The target is antibiotic biosynthesis monooxygenase from Gammaproteobacteria.

Target sequence: MPQGRFIQPLMAGITTQGAKVFIAVYEFQIKDNMELLFREAWLEVTKSIYQNCGSFGSRLHTSETPNILIGYAQWPSREQWEKDHELTDALYAKARNGMRRCLVQTKTVYKLEVCDDYLQTVLA

Starting minibinder sequence: EVEFEVEVEVENENGEIVEAKVKVEVEVDDEDDDIVFVHGKISIDGGDYNDFEFTIELKKGETKTFKLYFKHNGKKYKATITIKRLR

All structures and binding outcomes described here are computed, not measured.

## Step 1: D48N/F52Y/E53K

The binder change D48N/F52Y/E53K is predicted to be very harmful. In the starting design, loop residue D48 forms a salt bridge with target R78, and E53 on strand 4 forms another with target R100, while F52 only grazes the surface. The variant has no reliable modelled placement. Removing both acids and putting lysine beside arginine plausibly spoils the charge match, although the individual effects cannot be separated.

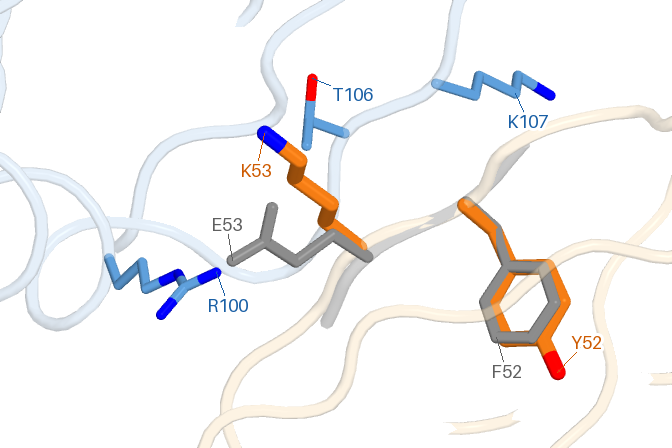
E53K and F52Y overlaid on the earlier pose near target R100, T106 and K107, with old side chains gray, new ones orange and target residues blue. In every panel, a dashed line is a polar contact in that particular model; only those that persist from model to model count as bonds in the text.

## Step 2: G47N

G47N is far inferior by the score. This binder loop glycine has no stable target contact, so contacts do not explain why the variant cannot be placed with confidence. The loop may need a backbone conformation that glycine adopts more readily.

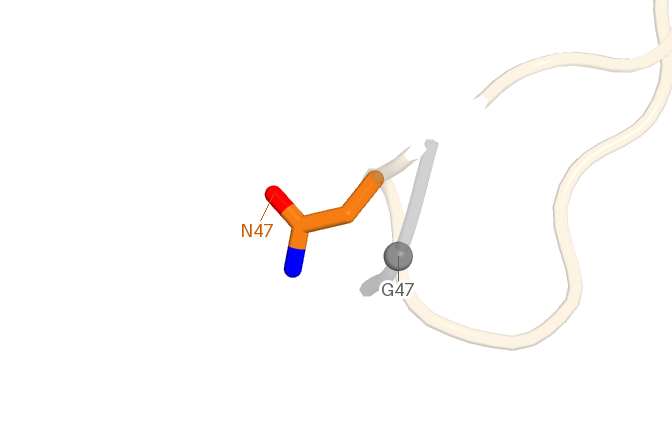
G47N overlaid on the earlier pose, with no target residue near enough to draw.

## Step 3: D48W/D51N

D48W/D51N is expected to hurt greatly. Tryptophan cannot reproduce the salt bridge from D48 to target R78, and asparagine neutralizes D51, the strand 4 residue that hydrogen-bonds to target T108. No dependable pose emerges, perhaps because this basic surface favors acidic partners.

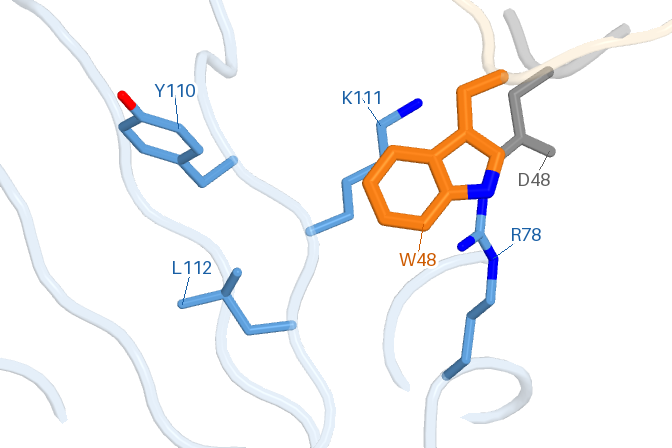
D48W overlaid on the earlier pose beside target R78, Y110, K111 and L112.

## Step 4: D48Q/F54W

The pair D48Q/F54W is predicted to be strongly harmful. It removes the charge facing target R78 and enlarges the strand 4 ring that rests against target Q105. Either could account for the uncertain placement, and the starting design remains the baseline.

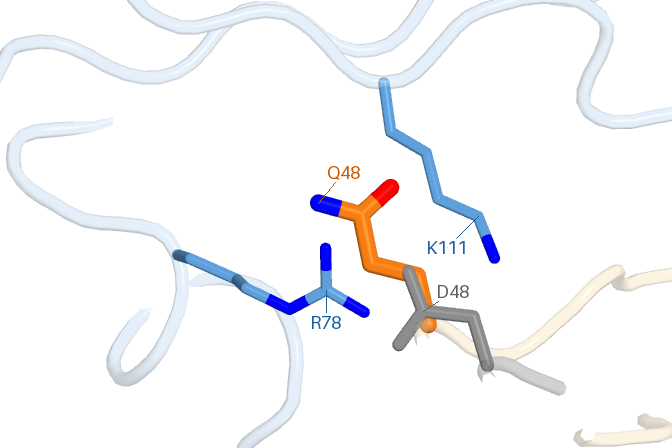
D48Q beside target R78 and K111.

## Step 5: E31L

E31L is far superior by the score and becomes the baseline. The binder's loop glutamate both lies against target R101 and pairs with its charge, whereas leucine keeps only the packing. Leucine may suit the aliphatic part of the arginine while binder D29 and D30 satisfy the charge, though this hardly explains the size of the gain.

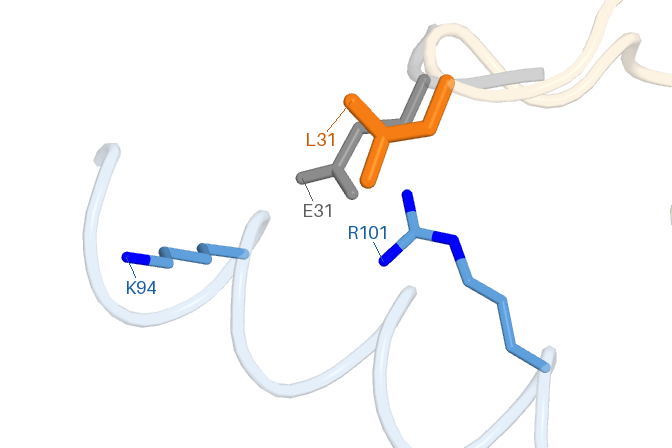
E31L with target K94 and R101.

## Step 6: N50Y/E53T

Against the new baseline, N50Y/E53T is expected to hurt considerably. Binder position 50 only brushes target K111 with either side chain. T53 retains the backbone hydrogen bond to target T106 but gives up the salt bridge to R100, a plausible source of the penalty. Contacts elsewhere with target Q105, K107 and K111 also disappear.

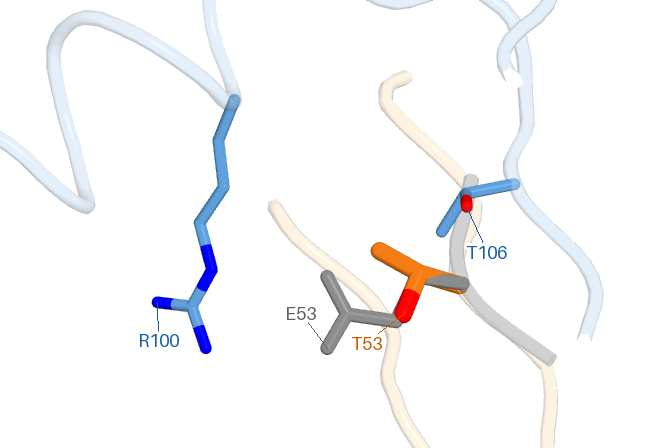
E53T beside target R100 and T106.

## Step 7: D51E

On its own, D51E is predicted to be very harmful. The aspartate's hydrogen bond to target T108 gives way to marginal contact. Binder D48 also loses the baseline's salt bridge to target K111, and binder T55 loses its backbone pairing with target V104. In this setting, one extra methylene appears to disturb the alignment of strand 4.

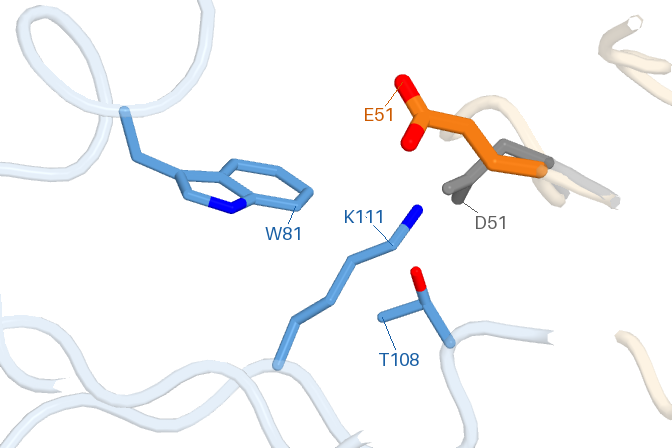
D51E among target W81, T108 and K111.

## Step 8: D30I/F52M

By the score, D30I/F52M is far inferior to the baseline. Isoleucine removes a loop acid paired with target R101, while methionine replaces a ring that scarcely reaches target T106 and K107. The complex is no longer modelled reliably, and neither change can be singled out.

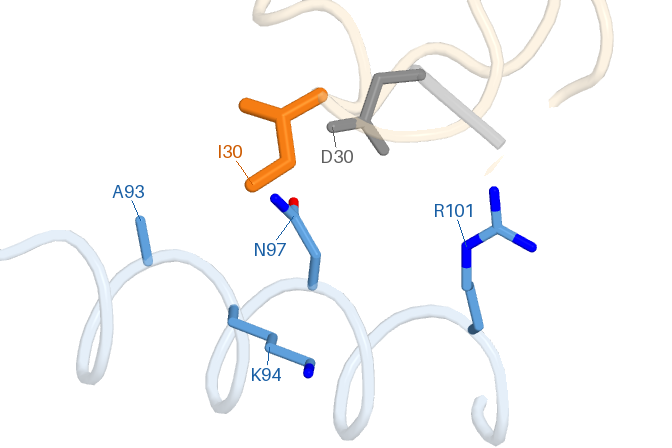
D30I near target A93, K94, N97 and R101.

## Step 9: D30P/I81V

D30P/I81V is expected to hurt substantially. Proline forfeits the salt bridge to target R101, and position 81 on binder strand 6 has no lasting target contact before or after. Binder E27 gains a salt bridge to target R96, but binder D48 loses its bridge to K111. The cost could arise at the interface or within the binder's fold.

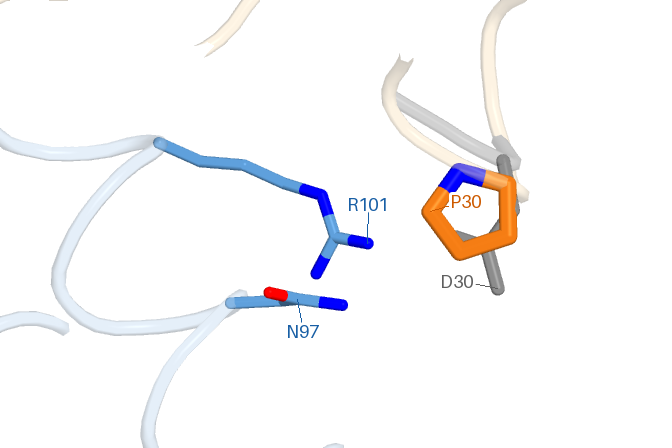
D30P beside target N97 and R101.

## Step 10: D48E/D51A/F54V

Together, D48E/D51A/F54V is predicted to be highly harmful. E48 preserves the salt bridges to target R78 and K111, but A51 loses the hydrogen bond to T108 and V54 hardly reaches Q105. Binder F66 and Y69 also let go of target Q105 and K107. New contacts with target D84, R100 and K111 apparently do not compensate.

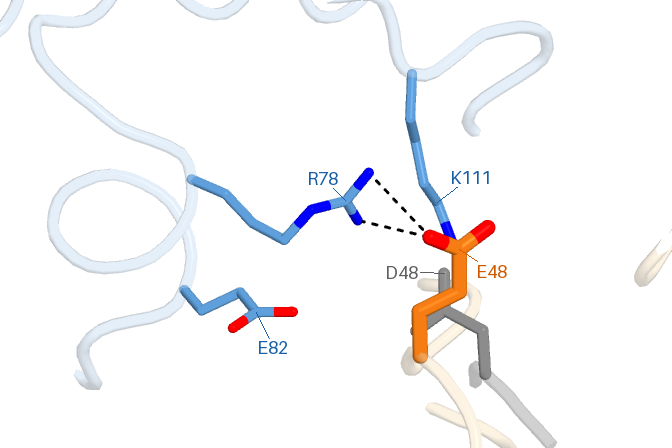
D48E with target R78, E82 and K111.

## Step 11: L31E/D51E

L31E/D51E is far inferior by the score. It restores the original glutamate facing target R101 and lengthens the acid that hydrogen-bonds to target T108, leaving no trustworthy pose. Reverting binder position 31 therefore does not rescue D51E.

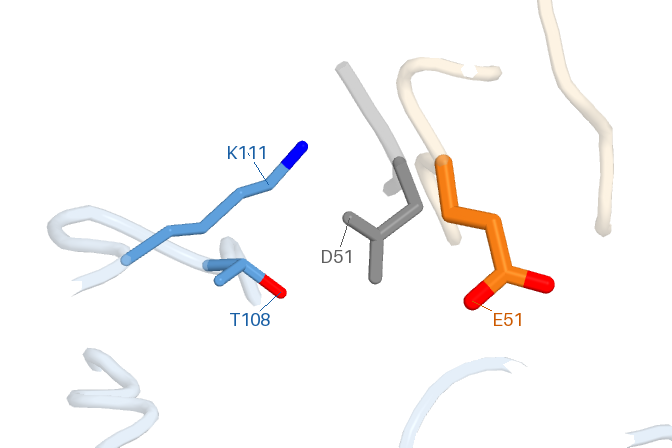
D51E near target T108 and K111.

## Step 12: E1S/E19K/H39F

The combination E1S/E19K/H39F is expected to hurt markedly. Binder loop positions 1 and 19 make no persistent target contact, while F39 on strand 3 lies against target R100, which histidine only skimmed. Polar contacts with target K107, T108 and K111 are lost. The new ring may shift the binder, or the reduced negative charge may suit this surface less well.

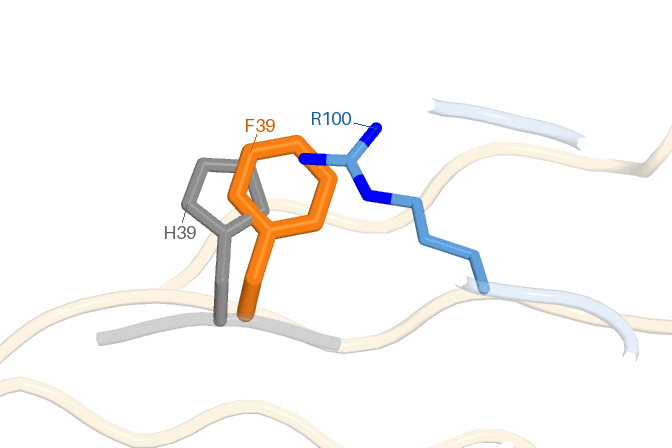
H39F beside target R100.

## Step 13: D51E/F66H

D51E/F66H is predicted to be helpful, and both changes join E31L in the baseline. E51 keeps the hydrogen bond to target T108, adds packing and backbone pairing there, and forms a salt bridge with target K111. On strand 5, H66 hydrogen-bonds to target Q105 where phenylalanine simply packed, and binder L68 comes to rest against target K107.

This variant differs from that of step 7 only by F66H, so histidine makes the difference when E51 is present. A polar partner for target Q105 may seat the sheet so that the longer acid fits. F66H without E51 is untested.

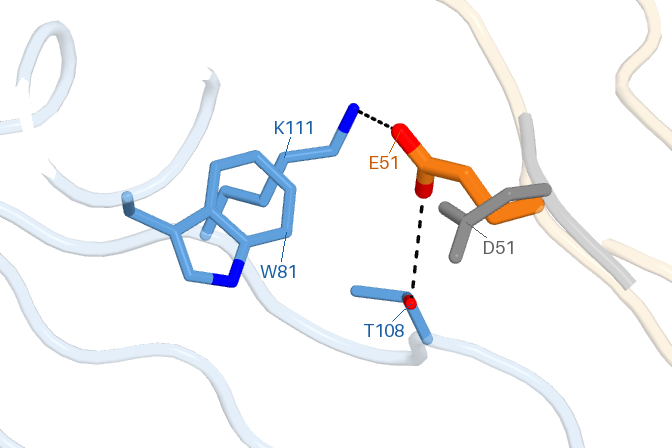
D51E with target W81, T108 and K111.

## Step 14: L31E/Y49W/F54I

L31E/Y49W/F54I is superior by the score, and all three changes are carried forward. E31 regains its salt bridge to target R101, W49 keeps the backbone hydrogen bond to K111, and I54 touches Q105 more lightly than phenylalanine did. Binder D30 gains a hydrogen bond to target N97, while binder F37 loses its packing against N97 and R101. No single change can take the credit, particularly as leucine was preferred at position 31 in step 5.

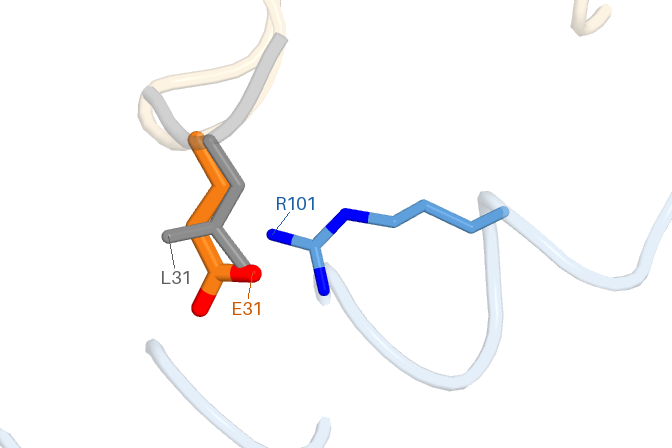
L31E beside target R101.

## Step 15: D30P/F52M

D30P/F52M is predicted to be harmless but offers no clear gain, so the baseline stands. Proline gives up polar contacts with target N97 and R101, and binder E51 loses its packing on T108 and its salt bridge to K111. New packing may offset this, as binder M52, F37 and L68 settle against target K107, N97 and Q105, respectively.

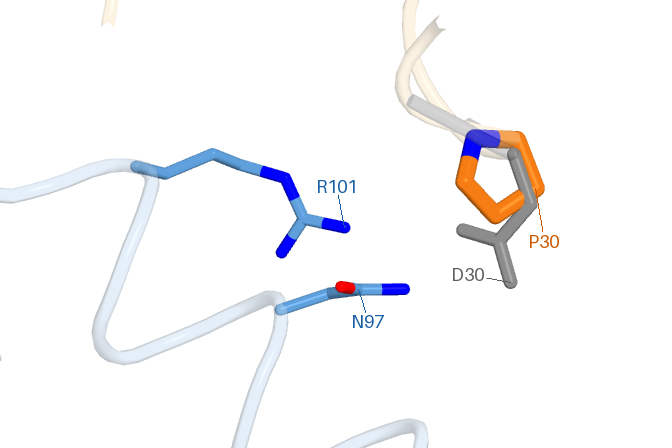
D30P near target N97 and R101.

## Step 16: K21V

K21V is expected neither to help nor to hurt, and is not retained. Neither side chain at this strand 2 position engages the target steadily. Added packing by binder F37 and E53 against target R101 and R100 brings no evident benefit.

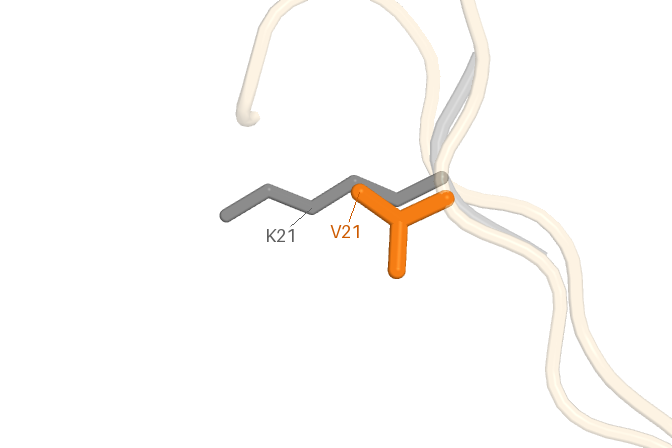
K21V, with no target residue close enough to show.

## The resulting design

The best design is that of step 14, which is far superior to the start by the score. It carries Y49W/D51E/F54I/F66H, with position 31 returned to glutamate.

Final sequence: EVEFEVEVEVENENGEIVEAKVKVEVEVDDEDDDIVFVHGKISIDGGDWNEFEITIELKKGETKTHKLYFKHNGKKYKATITIKRLR

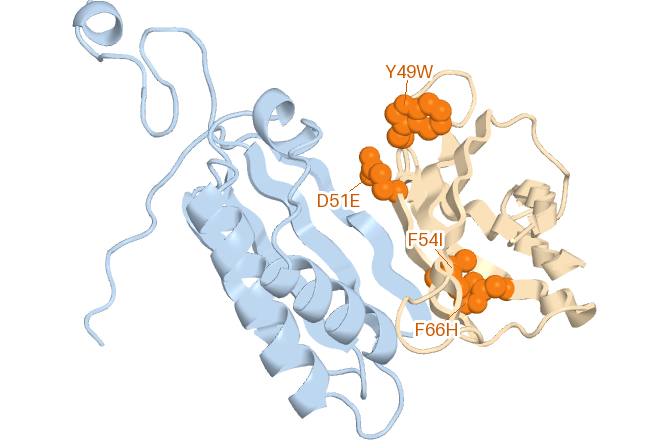
The final complex, with the target pale blue, the binder pale orange and side chains that differ from the start as orange spheres.

The predictions favor a binder that pairs a strand with the target's own and surrounds it with acids. Binder positions 51, 53 and 55 make backbone hydrogen bonds to target T108, T106 and V104. Binder E27 and E53 meet target R100, the acidic loop at 29 to 31 meets R101, and D48 reaches R78 and K111. Packing comes from binder F37 against target R100 and L68 against K107, while binder W49 and Y69 add backbone hydrogen bonds to K111 and K107. Glutamate at binder position 51 is favored when histidine at 66 faces target Q105.

The predictions argue against replacing binder G47, or introducing E51 without H66. They also disfavor removing the acids at 48, 51 or 53, although those removals occur only alongside other changes. Binder positions 30, 31 and 54 appear more dependent on context, so a side chain there is best judged together with the rest of the interface.